# Reading a minibinder's interface with a halobacterial Fido protein

The target is a Fido domain-containing protein from Halobacteria, and its sequence may represent just one domain.

Target sequence: MSQSLWYPSVDDVLEIHEDILAEYADTSPGVQNEGDIQFALDYIEQGHFGSVPETIHEKAFHLCRLLVANHPFVDGNKRTALNTTVVFYFLNGYEFDYDEEIREILKRLGTNEADVDEDTVVEYLQTHTKEIDLEEAIARWRNDLVEYGLDRLSDEPRDPND

Starting design: SESKDPKEIILRFLRVLVERAIRFIERRYGGSGAIDEMIKFLEMSIEALKKQIEEYKKAGNYGAVHILRFLLRAVEKLLKEFKELREEEDDD

Backbone model:
């Protein structure tokens, strides 16, 4: 489907990074270059010099690559890139179920980006993602989380003249 | 343009449910006490969202965590607005 995709904002990436900092106590805080975050997001949506990643898997690869390779944060760049990629997939209706191979991919992106073959990683991403009905999932879990209290309000006796 | 943006989808559902809660509370309590009941409802929602976020973190579902934190911030903003409204009425 050539539907428009949801793209994270810089604030989305910063929030994901803050969650990493909170979960991993030995991760040093700090943003080295917010512009690198903005560039990564602009690249996957709009491209650069007339070339744009076309599929969601190509976009996910380049999002992850740019966040790792450009090191926008003092620490936690690989974990932030991975979690941002998971969020990007999920909010576009894909479940990304990565395995141990992702750790090696992230390591290579951080140490020698030129050695990472795009087609190989895109194939990895394709084989480790599956489509989900996000709208249906949101409706179900929103009901479980927030709406339960609203349903209890609605169950009280109604005025017959309603 | 119809938005398929997941954040807009979840906000639309929240708006509908909040509007329904407001109408129910206003009908049942009138003007007096309605703001207090709405504040209580929002506080309960925040607590439930925080618990669910922690469960999704333990399960490794960072996509759900991210969208639920977006929802949580929206509910917290609404709570702040209702608390400010209550303070203005107390001053009058």
């Amino acid at each position: 489907m050539s539907q428009s995709l949801w793209y994270p904002s810089v604030d989305d990436v910063l929030e994901i990074h803050e969650d990493i900092l909170a979960e991993y106590a030995d991760t040093s805080p700090g943003v080295q270059n917010e512009g690198d975050i903005q560039f990564a997001l602009d690249y996957i949506e709009q491209g650069h010099f007339g070339s744009v990643p076309e599929t969601i898997h190509e976009k996910a690869f380049h999002l992850c690559r740019l966040l790792v390779a450009n090191h926008p944060f003092v620490d936690g760049n690989k974990r932030t890139a991975l979690n941002t990629t998971v969020v990007f997939y999920f909010l576009n209706g894909y479940e990304f179920d990565y395995d141990e191979e992702i750790r090696e991919i992230l390591k290579r992106l951080g140490t020698n980006e030129a050695d990472v073959d795009e087609d190989t990683v895109v194939e990895y991403l394709q084989t480790h993602t599956k489509e989900i009905d996000l709208e249906e999932a949101i409706a179900r879990w929103r009901n479980d989380l927030v709406e339960y209290g609203l349903d209890r309000l609605s169950d009280e006796p109604r005025d017959p003249n309603d | 343009s119809e938005s398929k943006d997941p954040k807009e989808i979840i906000l639309r559902f929240l708006r509908v449910l909040v509007e329904r809660a407001i109408r129910f509370i206003e009908r049942r309590y009138g003007g007096s006490g309605a703001i207090d009941e709405m504040i209580k409802f929002l506080e309960m929602s925040i607590e439930a969202l925080k618990k669910q976020i922690e469960e999704y973190k333990k399960a490794g579902n960072y996509g759900a965590v991210h969208i639920l934190r977006f929802l949580l911030r929206a509910v917290e903003k609404l709570l702040k607005e209702f608390k400010e409204l209550r303070e203005e009425e107390d001053d009058d």

The starting design is a 92-residue minibinder with three helices. Helices 1 and 2 lie along the target's helical stretch from L134 to L153. Helix 3 packs against target L91 and W141 and offers polar side chains to target D12, E15 and D19. Every structure and binding outcome here is a computer prediction, with nothing measured.

Each mutant is made from the running best, initially the starting design, and compared with it. All changes are to binder residues.

## P6A/F13P/A21L

Would P6A/F13P/A21L likely compromise the binder's hold on the target?

Prediction: Yes, severely. Binder P6 normally packs against target W6, L91 and L134, and F13 against target A139 and R142, while A21 only grazes target L150. The mutant has no reliable pose. Proline probably disrupts helix 1 at position 13, besides removing an aromatic ring, but the three effects cannot be separated.

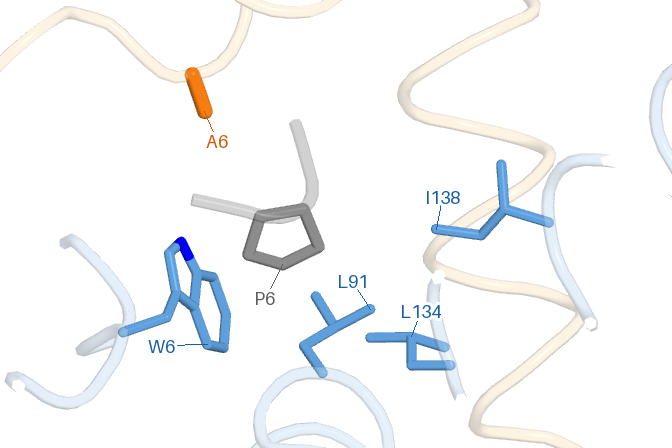
P6A, laid onto the earlier pose near target W6, L91, L134 and I138, with the old side chain gray, the new one orange and target residues blue. Dashes in these pictures mark polar contacts in a single prediction; some don't hold up in repeat predictions, and the text doesn't count them.

## P6V/Y56K

Does P6V/Y56K impair binding?

Prediction: Yes, binding is greatly impaired. Binder Y56 both packs against target W141 and hydrogen-bonds to it, and lysine has no ring to reproduce that fit. Valine stays nonpolar but lacks the backbone constraint of P6, near the start of helix 1. With no dependable placement for the mutant, either change could be responsible.

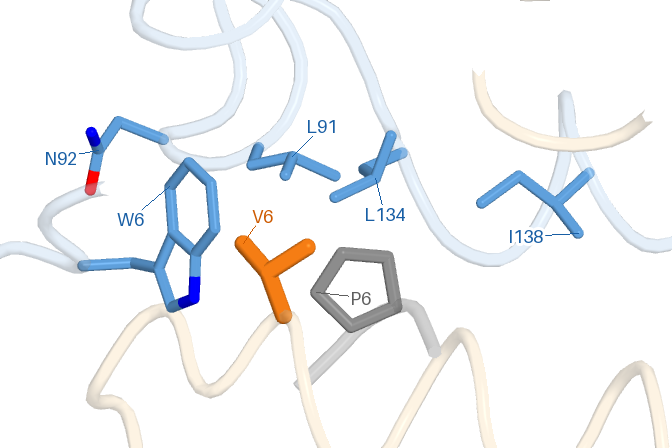
P6V beside target W6, L91, L134 and I138.

## R28P/Y62R/G63K

Can R28P/Y62R/G63K out-bind the running best?

Prediction: No, it falls far short. Binder R28 brushes target E156, Y62 rests on target N83, and G63 sits just off target V86, V87, F90 and L91. The new pose is uncertain. A long, charged lysine may fit poorly beside that nonpolar patch, and proline may distort helix 1.

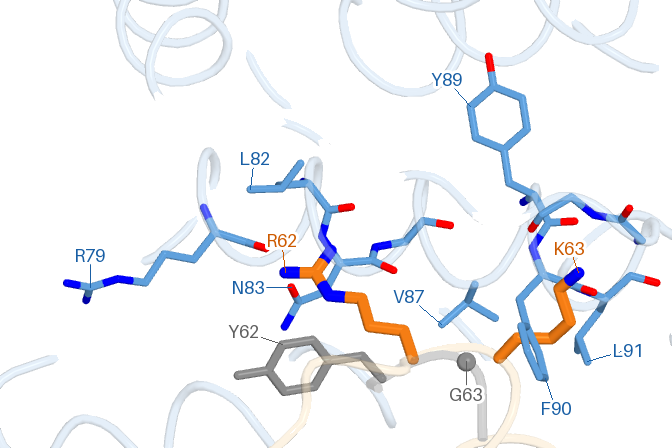
Y62R and G63K, laid onto the earlier pose near target N83, V87, F90 and L91.

## L49I/Y56L

Is L49I/Y56L likely to weaken the binder's grip?

Prediction: Yes, by a wide margin. In helix 2, binder L49 meets target L145 and Y56 meets target W141. Both replacements are hydrophobic, yet no convincing pose emerges. Leucine cannot make tyrosine's hydrogen bond, and isoleucine branches closer to the backbone than leucine, so shape and polar contact may both matter.

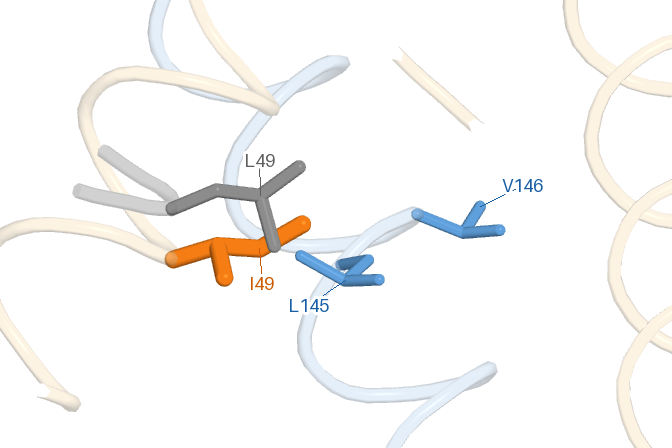
L49I beside target L145 and V146.

## A48M/L68P

Does binding suffer with A48M/L68P?

Prediction: Yes, it suffers badly. Binder A48 has only a glancing contact with target L145, whereas L68 packs against target W141. The mutant cannot be placed with confidence. Proline lacks the backbone NH needed within helix 3 and is the likelier culprit, so little can be learned about methionine at 48.

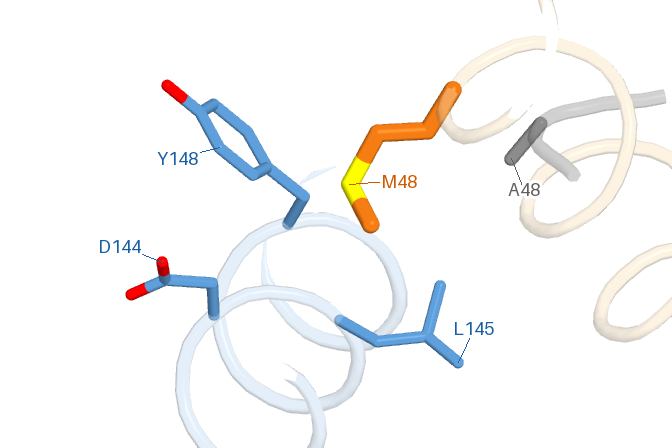
A48M beside target D144, L145 and Y148.

## F13W/Y62F/I67M

Can F13W/Y62F/I67M bind more tightly than the running best?

Prediction: No, it falls short. Binder W13 keeps target R142 but trades A139 for I138 and L145. F62 adds target V86 to N83, and M67 retains target L91 and W141. Elsewhere, binder M44 gains target Y148 while F41 loses target L150. These contacts do not clearly explain the decline.

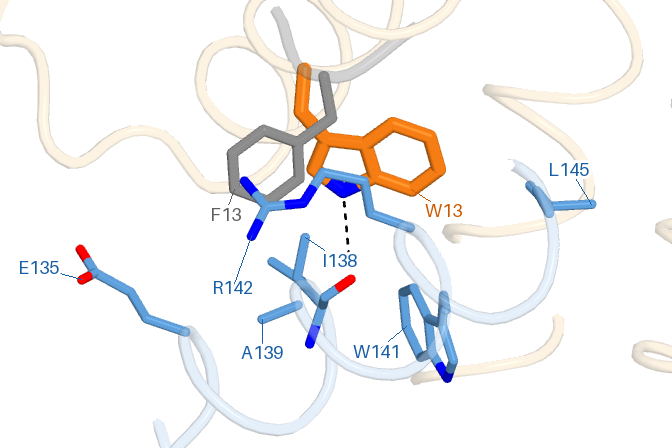
F13W among target I138, A139, R142 and L145.

## L17M/I67V/L68K

Would L17M/I67V/L68K loosen the hold on the target?

Prediction: Yes, it probably would. Binder M17 reaches target L145 and V146, V67 adds target F90, and K68 still touches target W141. Binder K57 and R69 also gain salt bridges to target E23. However, binder H66 loses its hydrogen bond and packing with target D12. That loss, or a charge placed in nonpolar surroundings at 68, may outweigh the gains.

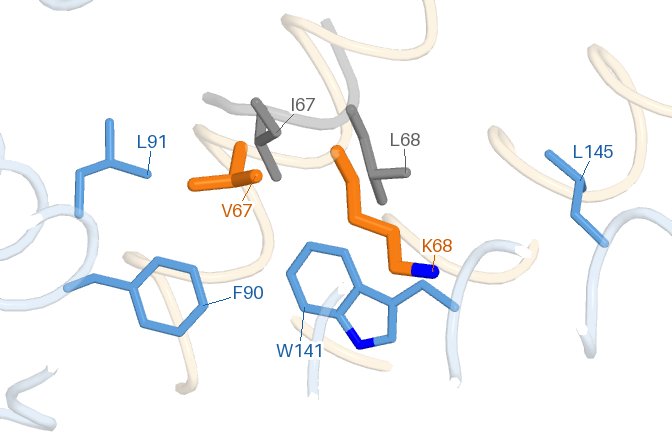
I67V and L68K beside target F90, L91, W141 and L145.

## P6Q/L49V/H66R

Is binding impaired by P6Q/L49V/H66R?

Prediction: Yes, heavily. Binder H66 normally hydrogen-bonds to target D12 and packs against I16 and V87. Arginine suits the nearby acids in charge but may be too long for this spot. Glutamine brings polarity to the nonpolar contacts of binder P6, and valine shortens L49, which faces target L145. Without a trustworthy pose, these explanations remain tentative.

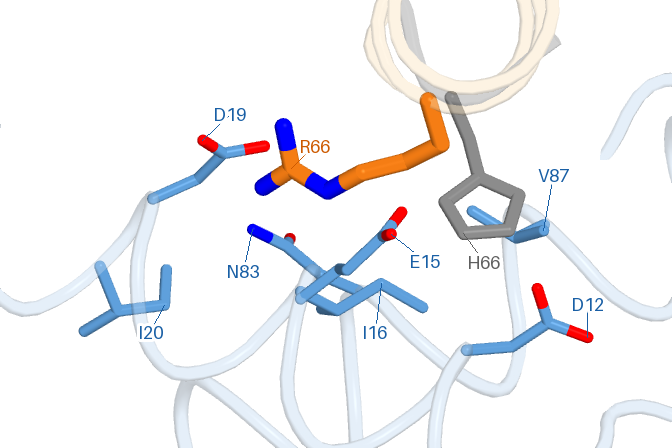
H66R, laid onto the earlier pose near target D12, E15, I16 and V87.

## F24K/F41Y

Can F24K/F41Y outdo the running best?

Prediction: No, it binds less well. Binder F24 and F41 both pack against target L153. K24 gives up that contact and merely skims target S154, while Y41 keeps target G149 and L153 but loses L150. Binder I9 also leaves target E135. The leucine-rich surface appears to prefer nonpolar rings to a charge or an added hydroxyl.

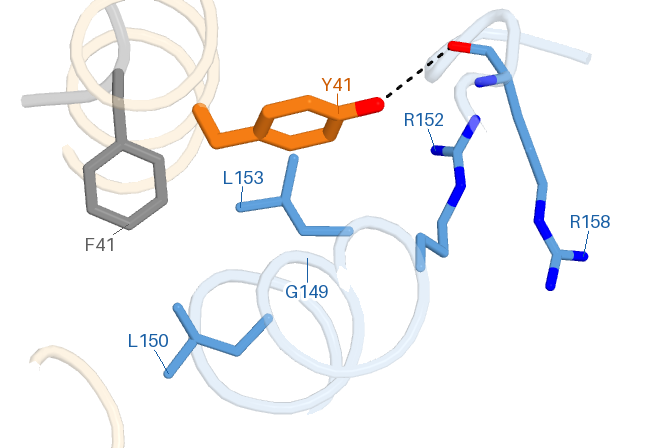
F41Y beside target G149, L150 and L153.

## F24A/R73A

Would F24A/R73A likely compromise the hold?

Prediction: Yes, the hold probably weakens. The changes remove the ring that binder F24 sets against target L153 and the charge that R73 pairs with target E15. Alanine suits a helix but can replace neither interaction. The mutant's pose is unresolved, and either loss could account for the result.

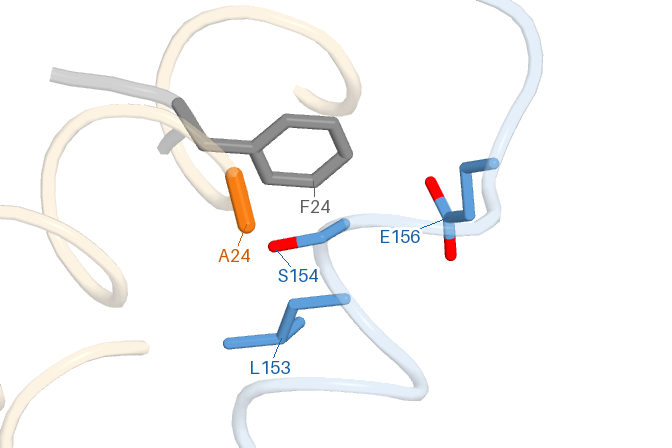
F24A, laid onto the earlier pose near target L153, S154 and E156.

## K7I/F24R/A64G

Does K7I/F24R/A64G impair binding?

Prediction: Yes, binding is impaired. Binder I7 cannot keep the salt bridge to target D12, R24 contacts target L150 instead of L153, and G64 hardly reaches target W141. The binder shifts, with F13 trading target R142 for E135 and F41 trading target L150 for L145. Each replacement of F24 so far accompanies a decline, though always alongside other changes.

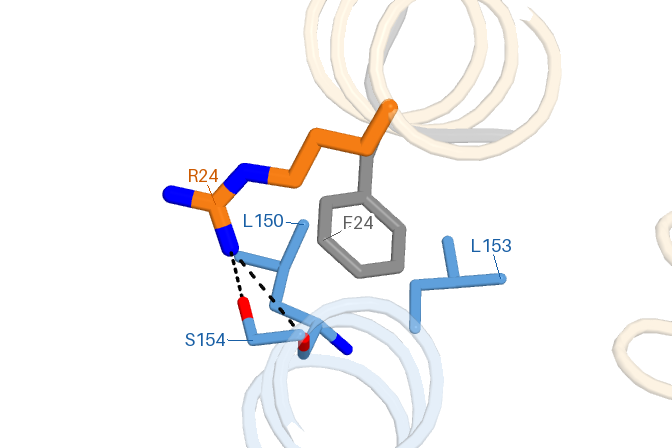
F24R near target L150, L153 and S154, with the old binder laid onto the new pose.

## R20K/H66M

Can R20K/H66M out-bind the running best?

Prediction: No, it trails. Binder K20 finds target V146, where R20 has no stable partner. But M66 touches only target N83, giving up histidine's contacts with D12, I16 and V87. Binder K7 also loses target D12, and I10 loses target I138. Histidine's compact, polar ring seems better suited to this partly acidic, partly nonpolar site.

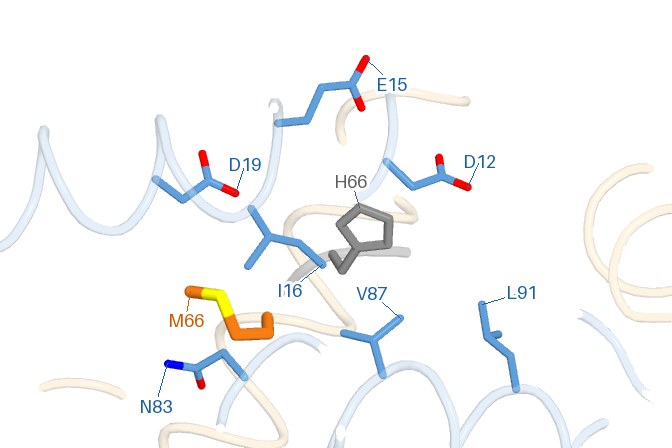
H66M among target D12, I16, N83 and V87.

## Q52K/I67L

Would Q52K/I67L likely weaken the hold on the target?

Prediction: Unlikely; the hold probably tightens greatly. Binder Q52 only grazes target L145, whereas K52 packs against target W141 and forms a salt bridge with D144. L67 keeps target L91 and W141 and adds I138. Binder L17 also gains target L145, and H66 gains target E15. A new charge pair and a better-fitting hydrophobic shape may both contribute. This mutant becomes the running best.

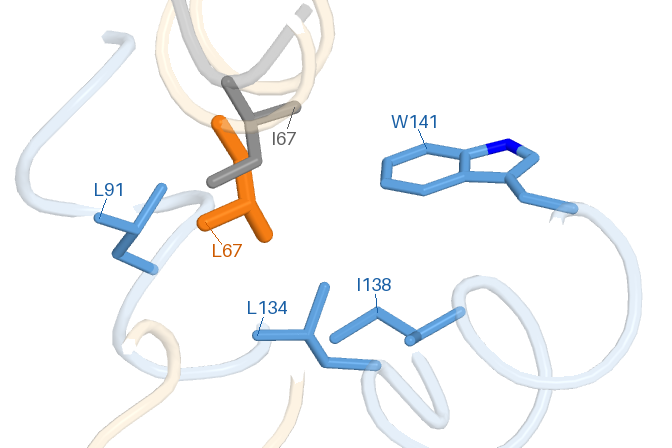
I67L among target L91, L134, I138 and W141.

## G33R/M44Y

Does G33R/M44Y impair binding?

Prediction: No, it improves binding. Binder Y44 keeps methionine's contacts with target Y148, R152 and L153, adds G149 and E156, and hydrogen-bonds to E156. R33 only brushes target D159, though its charge suits that acidic loop. Binder E47 gains a salt bridge to target R152 and F41 reaches target V146, while K7 loses target D12. Tyrosine's broader coverage plausibly helps, and both changes join the running best.

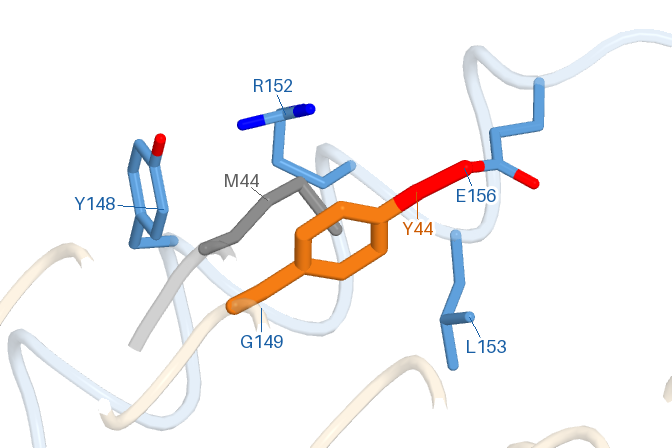
M44Y beside target Y148, G149, R152, L153 and E156.

## I9L/Y29F/A48L

Can I9L/Y29F/A48L out-bind the running best?

Prediction: Yes, it can. Binder A48 touches only target Y148 at this stage, and L48 extends to D144 and L145. F29 packs against target L153 and E156, where tyrosine makes little contact. L9 adds target E135 to I138. Binder K7 regains target D12, though R12 loses its salt bridge to target E135. Fuller packing is the likely benefit, and all three changes are carried forward.

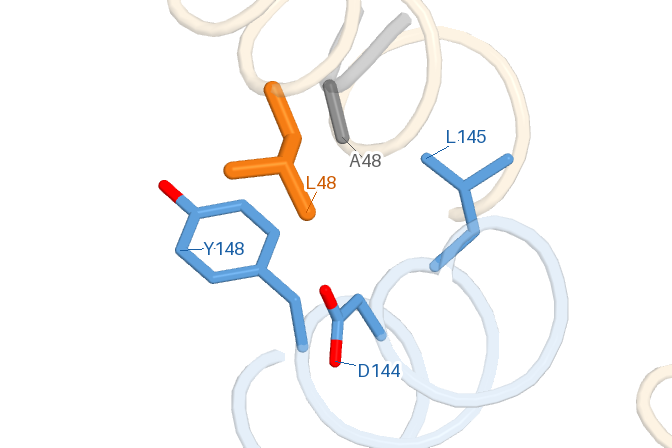
A48L beside target D144, L145 and Y148.

## F41L/L67I

Is F41L/L67I likely to compromise the binder's grip?

Prediction: Yes, severely. Binder L41 keeps target G149, L150 and L153 but no longer reaches V146. Restoring isoleucine at 67 keeps target L91 and W141 but loses I138. Both side chains remain hydrophobic, which suggests that reach and branching matter, although the share of each is unknown. The running best stands.

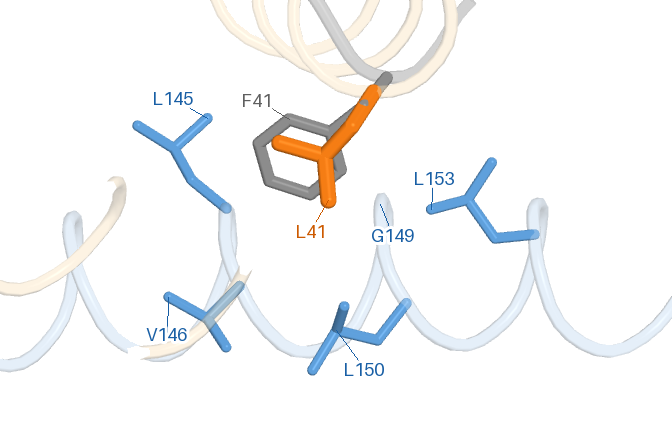
F41L beside target V146, G149, L150 and L153.

## The resulting design

The best design overall carries I9L/Y29F/G33R/M44Y/A48L/Q52K/I67L. It is predicted to bind far better than the start, with a confidently modelled interface.

Final design: SESKDPKELILRFLRVLVERAIRFIERRFGGSRAIDEMIKFLEYSIELLKKKIEEYKKAGNYGAVHLLRFLLRAVEKLLKEFKELREEEDDD

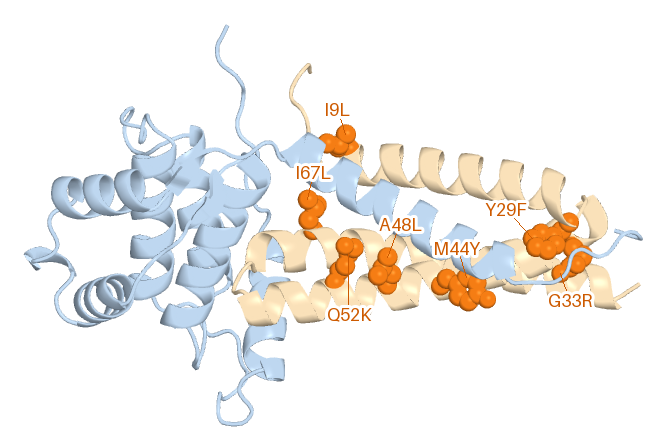
The whole final complex, with the target pale blue, the binder pale orange and side chains that differ from the start as orange spheres.

## What this target wants from a binder

The predictions favor close packing along the target helix from I138 to L153. Binder L9, I10, F13 and L67 cover target I138, while Y56, A64, L67 and L68 surround target W141, with Y56 supplying a hydrogen bond. Binder leucines at 17, 48 and 49 meet target L145, and aromatic rings at 24, 29, 41 and 44 gather around target L153. Binder P6 sits against target W6 and L91.

Around this core, the predictions favor complementary polar groups. Binder K7, R73, R69 and K52 pair with target D12, E15, D19 and D144, respectively. Binder R33 and K40 pair with target E156, E47 pairs with target R152, and H66 hydrogen-bonds to target D12.

The modelled outcomes argue against prolines within helices, charges at binder positions 24, 63 and 68, and replacing P6, L49, Y56 or H66. They also caution against treating hydrophobic residues as interchangeable, particularly at 41 and 67. Because every mutant combines changes, each of these preferences is an inference.